# Tuning an antibody against a PB1 domain

The starting design was an antibody Fv that sat across a helix and the neighbouring loops of its target, the PB1 domain of the NADPH oxidase activator from Dictyostelium discoideum. All structures, and every verdict on whether binding rose, fell or held, were computed rather than measured.

Target sequence: KITLKVFYKDRRLIQIPVPCNLSTFIQKIELKFEITISDKFSLSFQLDGEENEINSQVQLDKMICMEINEINVKDI

Starting design: VH: EVQLQESGPSLVKPSQTLSLTCSVTGDSVTSHRRSWIRKFPGNKLEYMGYILPSGRTGYHPSLKSRISITRDTSKNQYYLQLNSVTTEDTATYYCASKAGSVWGAGTTVTVSS VL: DIVLTQSPATLSVTPGDSVSLSCRASQSGNILIHWYQQKSHESPRLLIKYNSERASGIPSRFSGSGSGTDFTLSINSVETEDFGMYFCQQLYPGTYTFGGGTKLEIK

Folding the sequences together gives this model.
Amino acid sequence: KITLKVFYKDRRLIQIPVPCNLSTFIQKIELKFEITISDKFSLSFQLDGEENEINSQVQLDKMICMEINEINVKDI
Amino acid sequence: EVQLQESGPSLVKPSQTLSLTCSVTGDSVTSHRRSWIRKFPGNKLEYMGYILPSGRTGYHPSLKSRISITRDTSKNQYYLQLNSVTTEDTATYYCASKAGSVWGAGTTVTVSS
Amino acid sequence: DIVLTQSPATLSVTPGDSVSLSCRASQSGNILIHWYQQKSHESPRLLIKYNSERASGIPSRFSGSGSGTDFTLSINSVETEDFGMYFCQQLYPGTYTFGGGTKLEIK
């Protein structure tokens, strides 16, 4: 398990299992913030000064493998 | 351009502590994950561990009891300390960064009486 | 612990041949693979990052593929400068281990 700091208007903590697939990850954020992730929200993290959008399993794998623990949720 | 340069002793006696320095130029030592990797005789690579921008470290499980990775931001350097070395620690040691896209030239360390 | 098994250990080819190098992980999950080339007396050179993304400056004859537990580095039309050692590295959280390597040598 790993603990993530997720920011959507405020900061909240979530735990995700490792390994974690994209659908499980999205579901945990949806439950914590009481939202439905779709075309209306973006999820991202910072790596090496660049913003990385989490829109695929590979990008989620990248976040986990590089041990990023801060995620931003934004309205689109 | 980011460059990494290893320095330290080329010969260390068994049971001593191996200490190596990686000097970073072209960016701040705190800007990226900084890693130590070694290559054994016989062309086997081992990822030894890392230090993150936050200062958090991670180590290969087989080394966890005797390895330490630290840094000094004022000198723009990070360090490897490996305690209680044996002849099996004879290797070429590399510092690396930027997800493996930047490597130092390597420094060969022999552990011998 | 995740073990990476590279095969074959040695691959003897003639320049112009196309080859595939295998890297197999002992378990699946959030695994990404980097591929490196290392020639004698040189530092490793990153070829492929995150399974399939070619690193900057790497010729298009190199490509990576695979997912889950099975990953492949492909070299189309091997050139004389390509001979040397090839390593895969897994990026599983907490461990970043290398495979045992494949030596690509001239037949």
């Amino acid at each position: 398990k790993i603990t993530l700091k997720v920011f959507y208007k405020d900061r909240r903590l979530i735990q995700i299992p490792v390994p974690c697939n994209l659908s499980t990850f999205i579901q945990k954020i949806e439950l914590k913030f009481e939202i439905t992730i779709s075309d209306k929200f973006s999820l991202s993290f910072q790596l090496d000064g660049e913003e990385n959008e989490i829109n695929s399993q590979v990008q989620l794998d990248k976040m986990i493998c590089m041990e990023i623990n801060e995620i931003n949720v934004k309205d689109i | 351009e980011v460059q990494l340069q290893e320095s330290g002793p080329s010969l260390v006696k068994p049971s001593q502590t191996l200490s190596l320095t990686c000097s970073v130029t072209g960016d701040s030592v705190t800007s990226h994950r900084r890693s130590w990797i070694r290559k054994f005789p016989g062309n086997k690579l081992e990822y030894m561990g890392y230090i993150l921008p936050s200062g958090r470290t991670g180590y290969h499980p087989s080394l966890k009891s005797r390895i330490s990775i630290t840094r000094d931001t004022s000198k723009n350097q990070y360090y490897l300390q490996l305690n209680s070395v044996t002849t099996e620690d004879t290797a070429t040691y590399y510092c690396a960064s930027k997800a493996g896209s930047v490597w130092g030239a390597g420094t060969t360390v022999t552990v011998s009486s | 612990d995740i073990v990476l098994t590279q095969s074959p250990a040695t691959l003897s080819v003639t320049p112009g041949d196309s080859v595939s190098l295998s890297c197999r992980a002992s378990q699946s999950g959030n695994i990404l693979i980097h591929w490196y080339q290392q020639k004698s007396h040189e530092s490793p050179r990153l070829l492929i990052k995150y399974n399939s993304e070619r690193a900057s400056g790497i010729p298009s004859r190199f490509s990576g593929s695979g997912s889950g537990t099975d990953f492949t580095l492909s070299i189309n039309s091997v050139e004389t400068e390509d001979f040397g050692m090839y390593f895969c590295q897994q990026l599983y959280p907490g461990t970043y281990t290398f495979g045992g390597g494949t030596k690509l040598e001239i037949k």

Binder residues carry H: for the heavy chain or L: for the light chain, and target residues have no prefix. Numbering runs sequentially along each chain, not by an antibody scheme.

The light chain covered the helix. L:Leu32 lay against Asp61, Lys62 and Cys65, L:Tyr50 against Lys62, and L:Leu91, L:Pro93 and L:Tyr96 gathered around Cys65. L:Asn30 bridged the helix and the loop at Pro19. On the heavy side, H:His32 rested on Asp48, while H:Arg33, H:Tyr50 and H:Arg56 converged on the acidic Glu67.

## 1. H:Arg34 to Asn, H:Ser54 to Asp, H:Lys98 to Leu

Predicted binding went up with these three mutations. H:Asp54 now grazed Asn69 and H:Leu98 grazed Asp48, where their predecessors had made no lasting contact, and H:Asn34 stayed off the target. Elsewhere, L:Tyr50 picked up Met66 and H:Arg56 lost its salt bridge to Glu67. These shifts did not clearly explain the gain, and no single mutation could be credited. The mutant became the current lead.

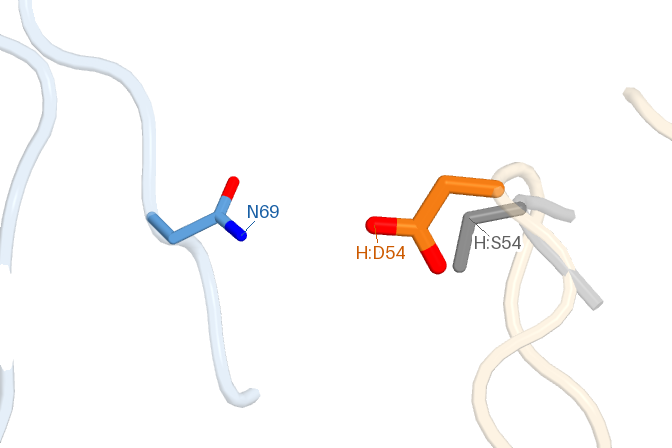
H:Ser54 to Asp near Asn69, with the old side chain gray, the new one orange and the target's residues blue. Only one of the repeated predictions is pictured each time, with dashes for its possible hydrogen bonds; only those that persist from model to model count as bonds in the text.

## 2. H:Leu98 to Ile, L:Ile31 to Ala

With this pair applied, modelled binding was enhanced. H:Ile98 settled against Asp48, which leucine had only brushed. The smaller L:Ala31 kept a faint touch on Cys65 and withdrew from Asp61, perhaps making room for L:Asn30, which now packed there. Both mutations were carried forward.

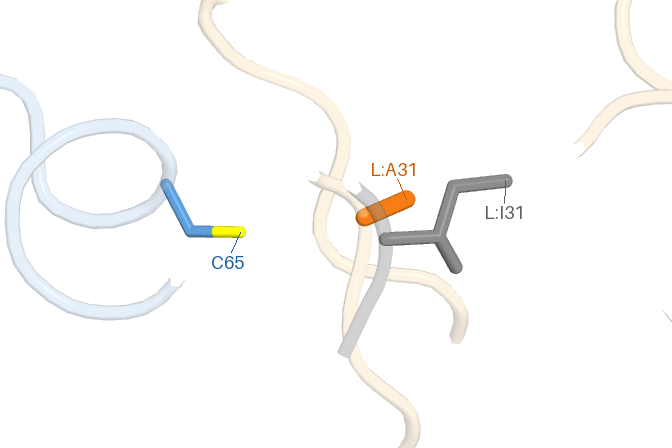
L:Ile31 to Ala beside Cys65.

## 3. H:Arg56 to Thr, L:Leu32 to Phe

Once these mutations were made, the antibody was expected to bind far worse than the current lead. The short H:Thr56 lost the hydrogen bond that arginine had made to the Glu67 backbone. L:Phe32 met the same helix residues as leucine, but nearby L:Asn30 let go of Cys20 and Ile64, possibly displaced by the bulkier ring. New salt bridges to Lys5 and Lys62 did not compensate, and the mutant was dropped.

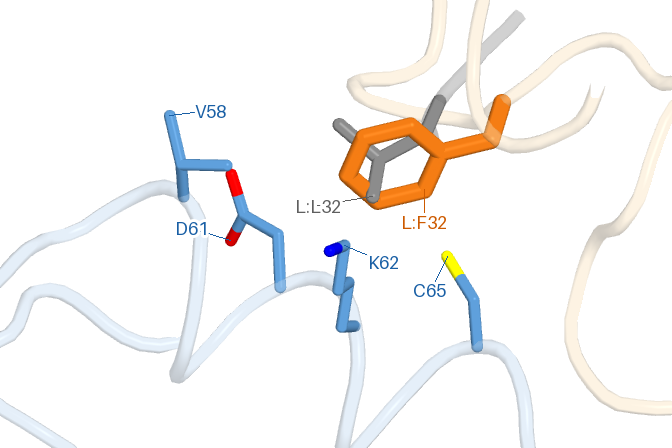
L:Leu32 to Phe with Val58, Asp61, Lys62 and Cys65.

## 4. H:Arg33 to Pro, L:Asn30 to Ser, L:Tyr96 to Arg

This combination weakened predicted binding. Proline has no charge, so the salt bridge from H:Arg33 to Glu67 vanished. L:Ser30 kept Pro19 and a hydrogen bond to Asp61 but no longer held Ile64 or the Cys20 backbone. L:Arg96 preserved the hydrogen bond to the Cys65 backbone, which made the other two mutations the more obvious suspects. None was kept.

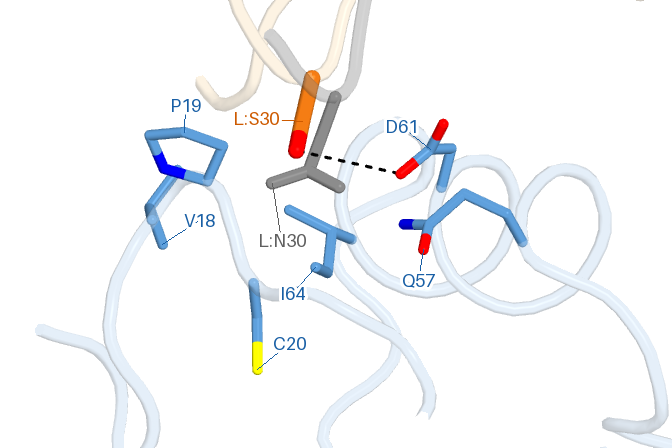
L:Asn30 to Ser among Pro19, Cys20, Asp61 and Ile64.

## 5. H:Leu52 to Val, H:Asp54 to Gln

For this mutant, computed binding went down sharply. H:Val52 gave up leucine's light contact with Met66 and Glu67, and H:Gln54 skimmed Glu70 instead of Asn69. The larger cost may have been indirect, since H:Arg33 traded its Glu67 salt bridge for contacts with Met66 and Asp48, and H:His32 lost a hydrogen bond to Asp48. The current lead stood.

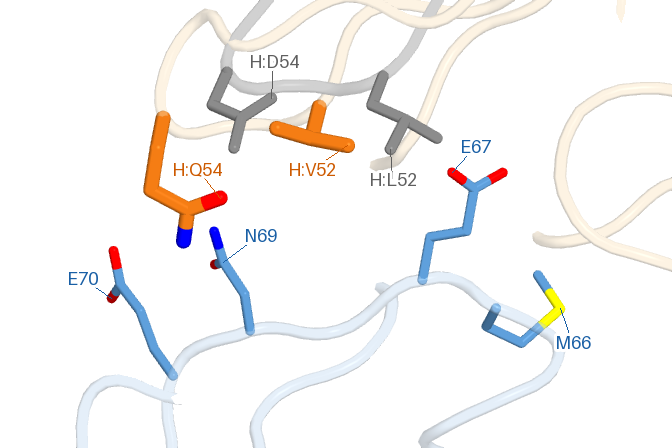
H:Leu52 to Val and H:Asp54 to Gln near Met66, Glu67, Asn69 and Glu70.

## 6. L:Asn30 to Trp

With tryptophan in place, binding was predicted to be stronger. Asparagine's hydrogen bonds to Cys20 and Asp61 were gone, but the broad indole ring kept the packing against Pro19, Asp61 and Ile64 and extended it to Val18 and Cys65. That patch is mostly nonpolar, so covering it was probably worth more than the polar bonds. H:Arg33 also gained a hydrogen bond to the Met66 backbone, and L:Tyr96 one to Glu67. This mutant became the current lead.

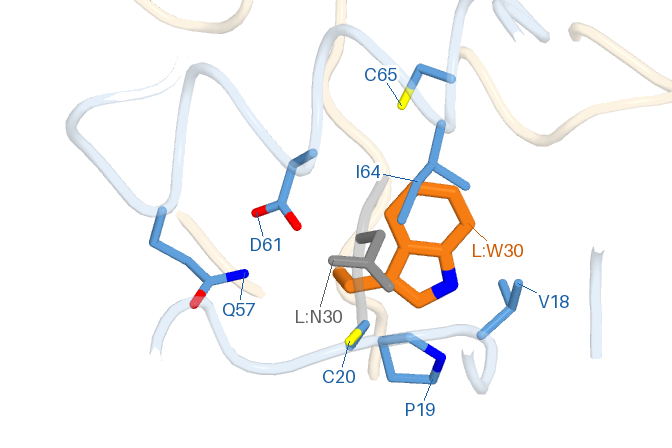
L:Asn30 to Trp with Val18, Pro19, Asp61, Ile64 and Cys65.

## 7. H:His32 to Ile, H:Arg33 to Gly

Given these two mutations, the antibody was predicted to bind much worse. H:Ile32 still leaned on Asp48, but its side chain could not replace histidine's hydrogen bond. H:Gly33 forfeited both the Glu67 salt bridge and the bond to the Met66 backbone, and H:Ile98 slipped off Asp48. Stripping polar partners from an acidic surface was the likely problem, and both mutations were discarded.

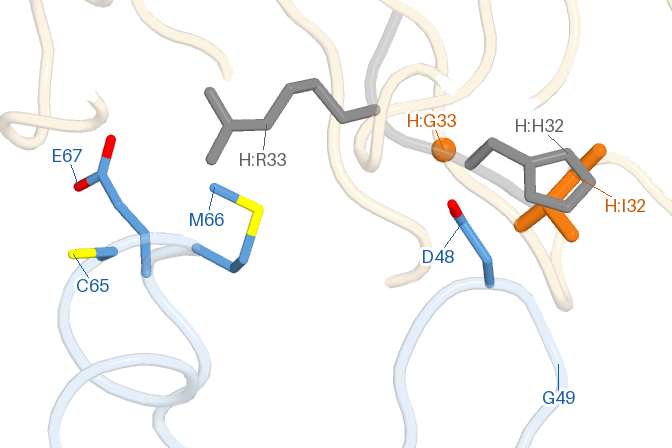
H:His32 to Ile and H:Arg33 to Gly with Asp48, Met66 and Glu67.

## 8. H:Ser31 to Arg

This mutation had essentially no effect on modelled binding. Serine had only skimmed Asp48, and arginine did little more, brushing Asp48 and Gly49 without forming a salt bridge. L:Trp30 also lost its packing against Asp61. Merely placing a positive charge near an acid seemed not to be enough, and H:Ser31 stayed.

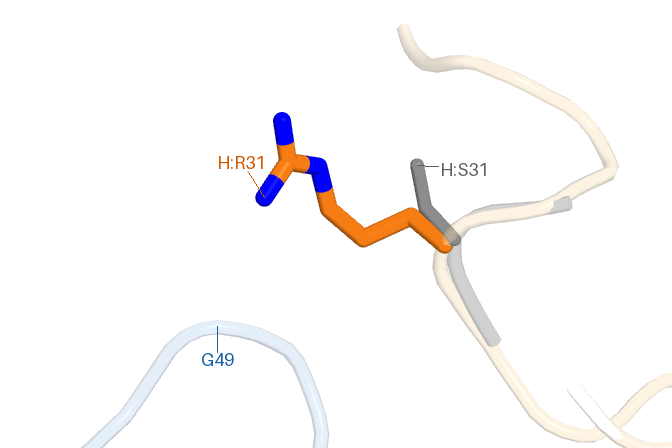
H:Ser31 to Arg near Gly49.

## 9. L:Trp30 to Asn, L:Tyr50 to Gly

Predicted binding fell steeply for this pair. The mutant could not be placed reliably on the target, so there were no new contacts to read. It differed from mutant 2 only by L:Gly50, however, which pointed to the missing tyrosine ring, formerly spread over Lys62 and Met66, as the reason for the collapse. The current lead was retained.

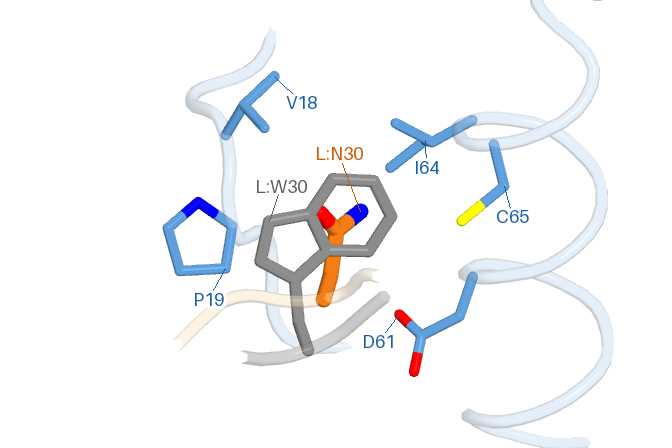
L:Trp30 to Asn with Val18, Pro19, Asp61, Ile64 and Cys65.

## 10. L:Ala31 to Pro, L:Tyr50 to Thr

With both applied, expected binding was greatly reduced, and again no trustworthy complex emerged. Threonine was probably too short to cover Lys62 and Met66 as tyrosine had. L:Ala31 had only grazed Cys65, but proline restricts the backbone and may have distorted the loop carrying L:Trp30 and L:Leu32. Neither mutation was adopted.

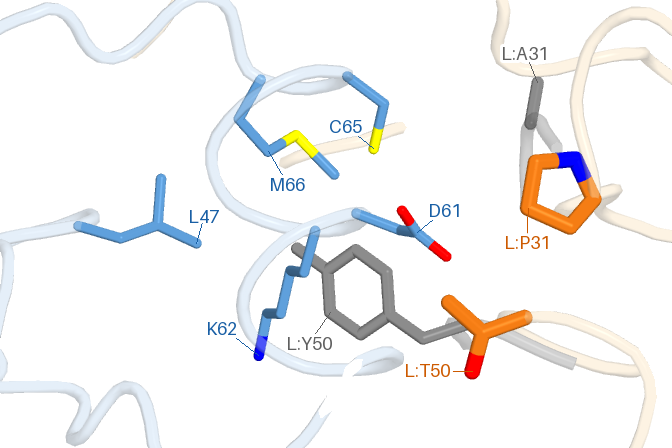
L:Ala31 to Pro and L:Tyr50 to Thr with Asp61, Lys62, Cys65 and Met66.

## 11. H:Arg33 to Leu, L:Tyr50 to Trp

After these substitutions, the antibody was computed to bind far worse. L:Trp50 covered Lys62 and Met66 as tyrosine had. H:Leu33 lay against Met66 but made none of arginine's polar bonds, and Glu67 also lost its hydrogen bond from L:Tyr96. The neglected glutamate was a plausible cause, although a cost from the larger ring could not be excluded. The mutant was set aside.

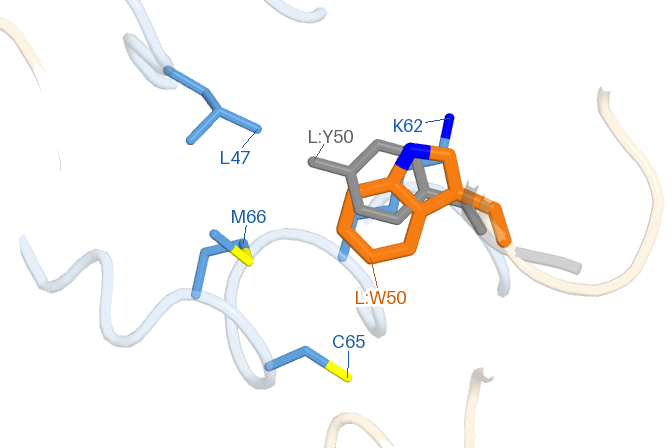
L:Tyr50 to Trp with Leu47, Lys62, Cys65 and Met66.

## 12. H:Ile98 to Leu

Returning to leucine left predicted binding about the same. Both isomers rested against Asp48, and the other contacts held, so branching seemed to matter little here. This hinted that L:Ala31 had contributed to the gain in mutant 2, though the background had changed since. The current lead kept isoleucine.

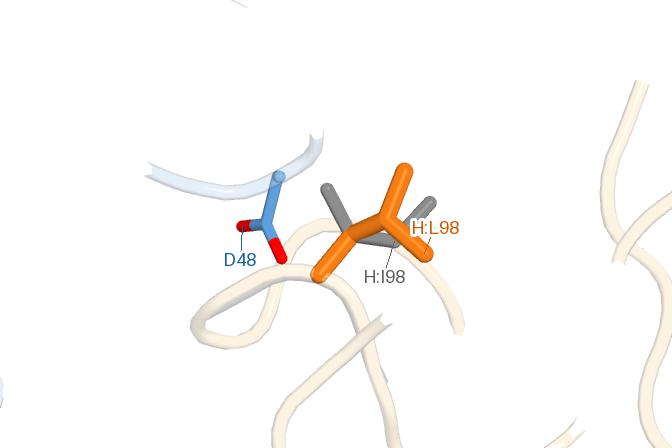
H:Ile98 to Leu beside Asp48.

## 13. H:Ser31 to Gly, L:Leu91 to Met, L:Pro93 to Leu

Modelled binding dropped a long way with this trio. H:Gly31 remained at the fringe of Asp48, like serine. L:Met91 shifted from Cys65 to Met66, and L:Leu93 left Cys65 for Val18 and Ile64 while keeping Glu67. The new contacts apparently did not replace the close fit around Cys65, and losing proline may also have loosened the loop. The current lead was unchanged.

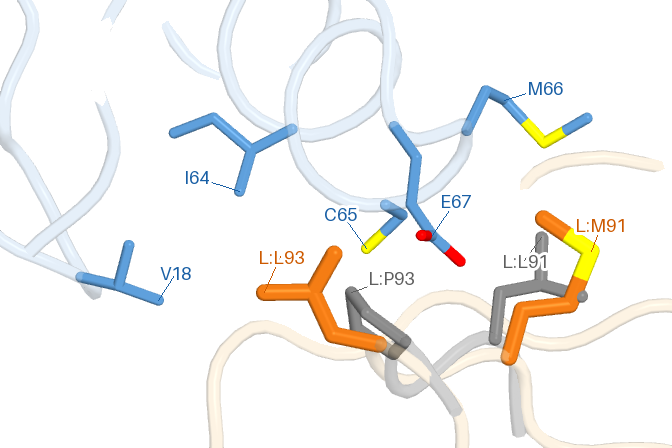
L:Leu91 to Met and L:Pro93 to Leu with Val18, Ile64, Cys65, Met66 and Glu67.

## 14. H:Arg33 to Leu, L:Tyr50 to Thr, L:Leu91 to Phe

With these three in place, predicted binding was severely reduced, and the antibody found no dependable position on the target. The original residues had held Glu67, Met66, Lys62 and Cys65 between them, so the mutant probably disturbed much of the interface at once. The damage could not be assigned to any one mutation, and all were dropped.

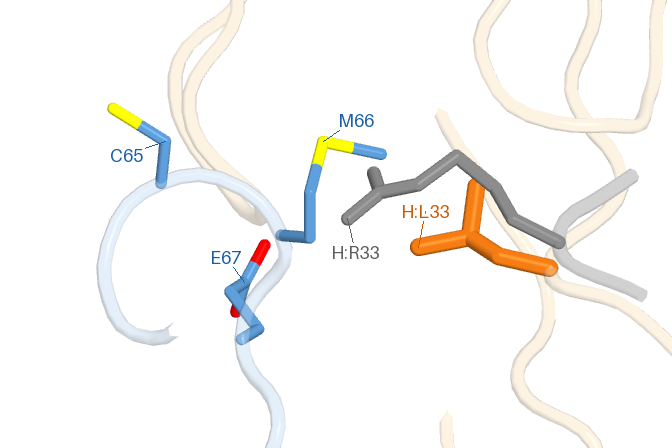
H:Arg33 to Leu, laid onto the earlier design's pose, with Cys65, Met66 and Glu67.

## 15. L:Leu32 to Glu

With this single mutation made, the antibody was expected to bind far worse, and no convincing bound arrangement appeared. Leucine had nestled against Asp61, Lys62 and Cys65. Glutamate there would likely bury a negative charge beside Asp61, a penalty that nearby Lys62 apparently could not offset. L:Leu32 stayed.

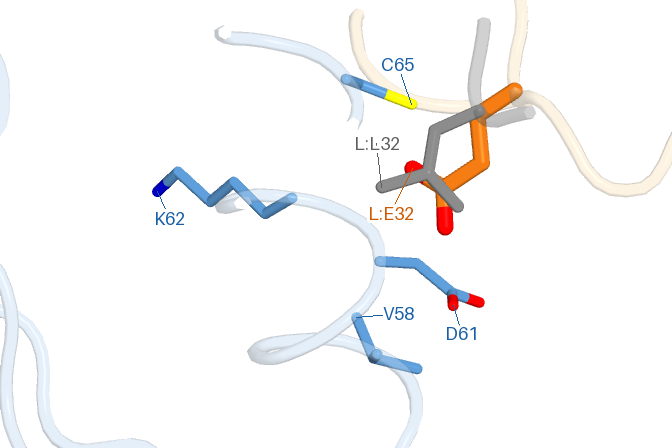
L:Leu32 to Glu with Val58, Asp61, Lys62 and Cys65.

## The best design

Mutant 6 was the best overall, with predicted binding far better than the start and a confidently modelled interface. It carried H:Arg34 to Asn, H:Ser54 to Asp, H:Lys98 to Ile, L:Asn30 to Trp and L:Ile31 to Ala.

Final design: VH: EVQLQESGPSLVKPSQTLSLTCSVTGDSVTSHRNSWIRKFPGNKLEYMGYILPDGRTGYHPSLKSRISITRDTSKNQYYLQLNSVTTEDTATYYCASIAGSVWGAGTTVTVSS VL: DIVLTQSPATLSVTPGDSVSLSCRASQSGWALIHWYQQKSHESPRLLIKYNSERASGIPSRFSGSGSGTDFTLSINSVETEDFGMYFCQQLYPGTYTFGGGTKLEIK

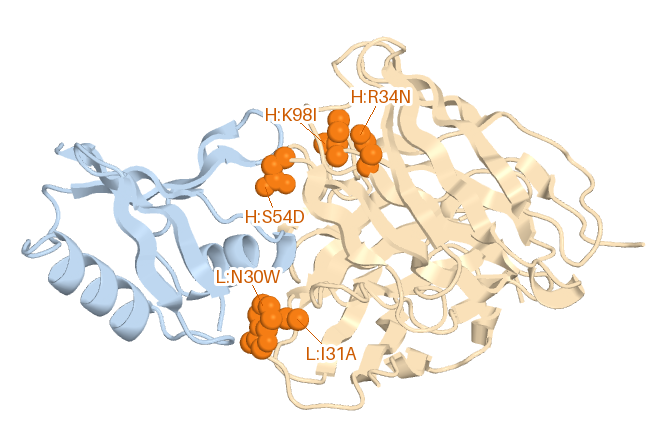
The whole final complex, with the target pale blue, the binder pale orange and the side chains that differ from the start as orange spheres.

## What this target wants

On the helix side, the predictions favored nonpolar, well-fitted side chains. The clearest single gain was a large aromatic, L:Trp30, over Val18, Pro19, Ile64 and Cys65. Beside it they favored a small L:Ala31, an aliphatic L:Leu32 on the helix, the ring of L:Tyr50 across Lys62 and Met66, and L:Leu91 and L:Pro93 around Cys65.

At the acidic loops, they favored polar partners: H:Arg33 for the Glu67 salt bridge, H:Tyr50, H:Arg56 and L:Tyr96 for hydrogen bonds to the same residue, and H:His32 for Asp48. Leucine served about as well as H:Ile98 next to Asp48.

The predictions argued against a negative charge in place of L:Leu32 and against shrinking L:Tyr50. They also disfavored replacing H:Arg33, reshaping the loop around H:Leu52 and H:Asp54, or disturbing the fit at Cys65, though those warnings came from mutants with several changes at once.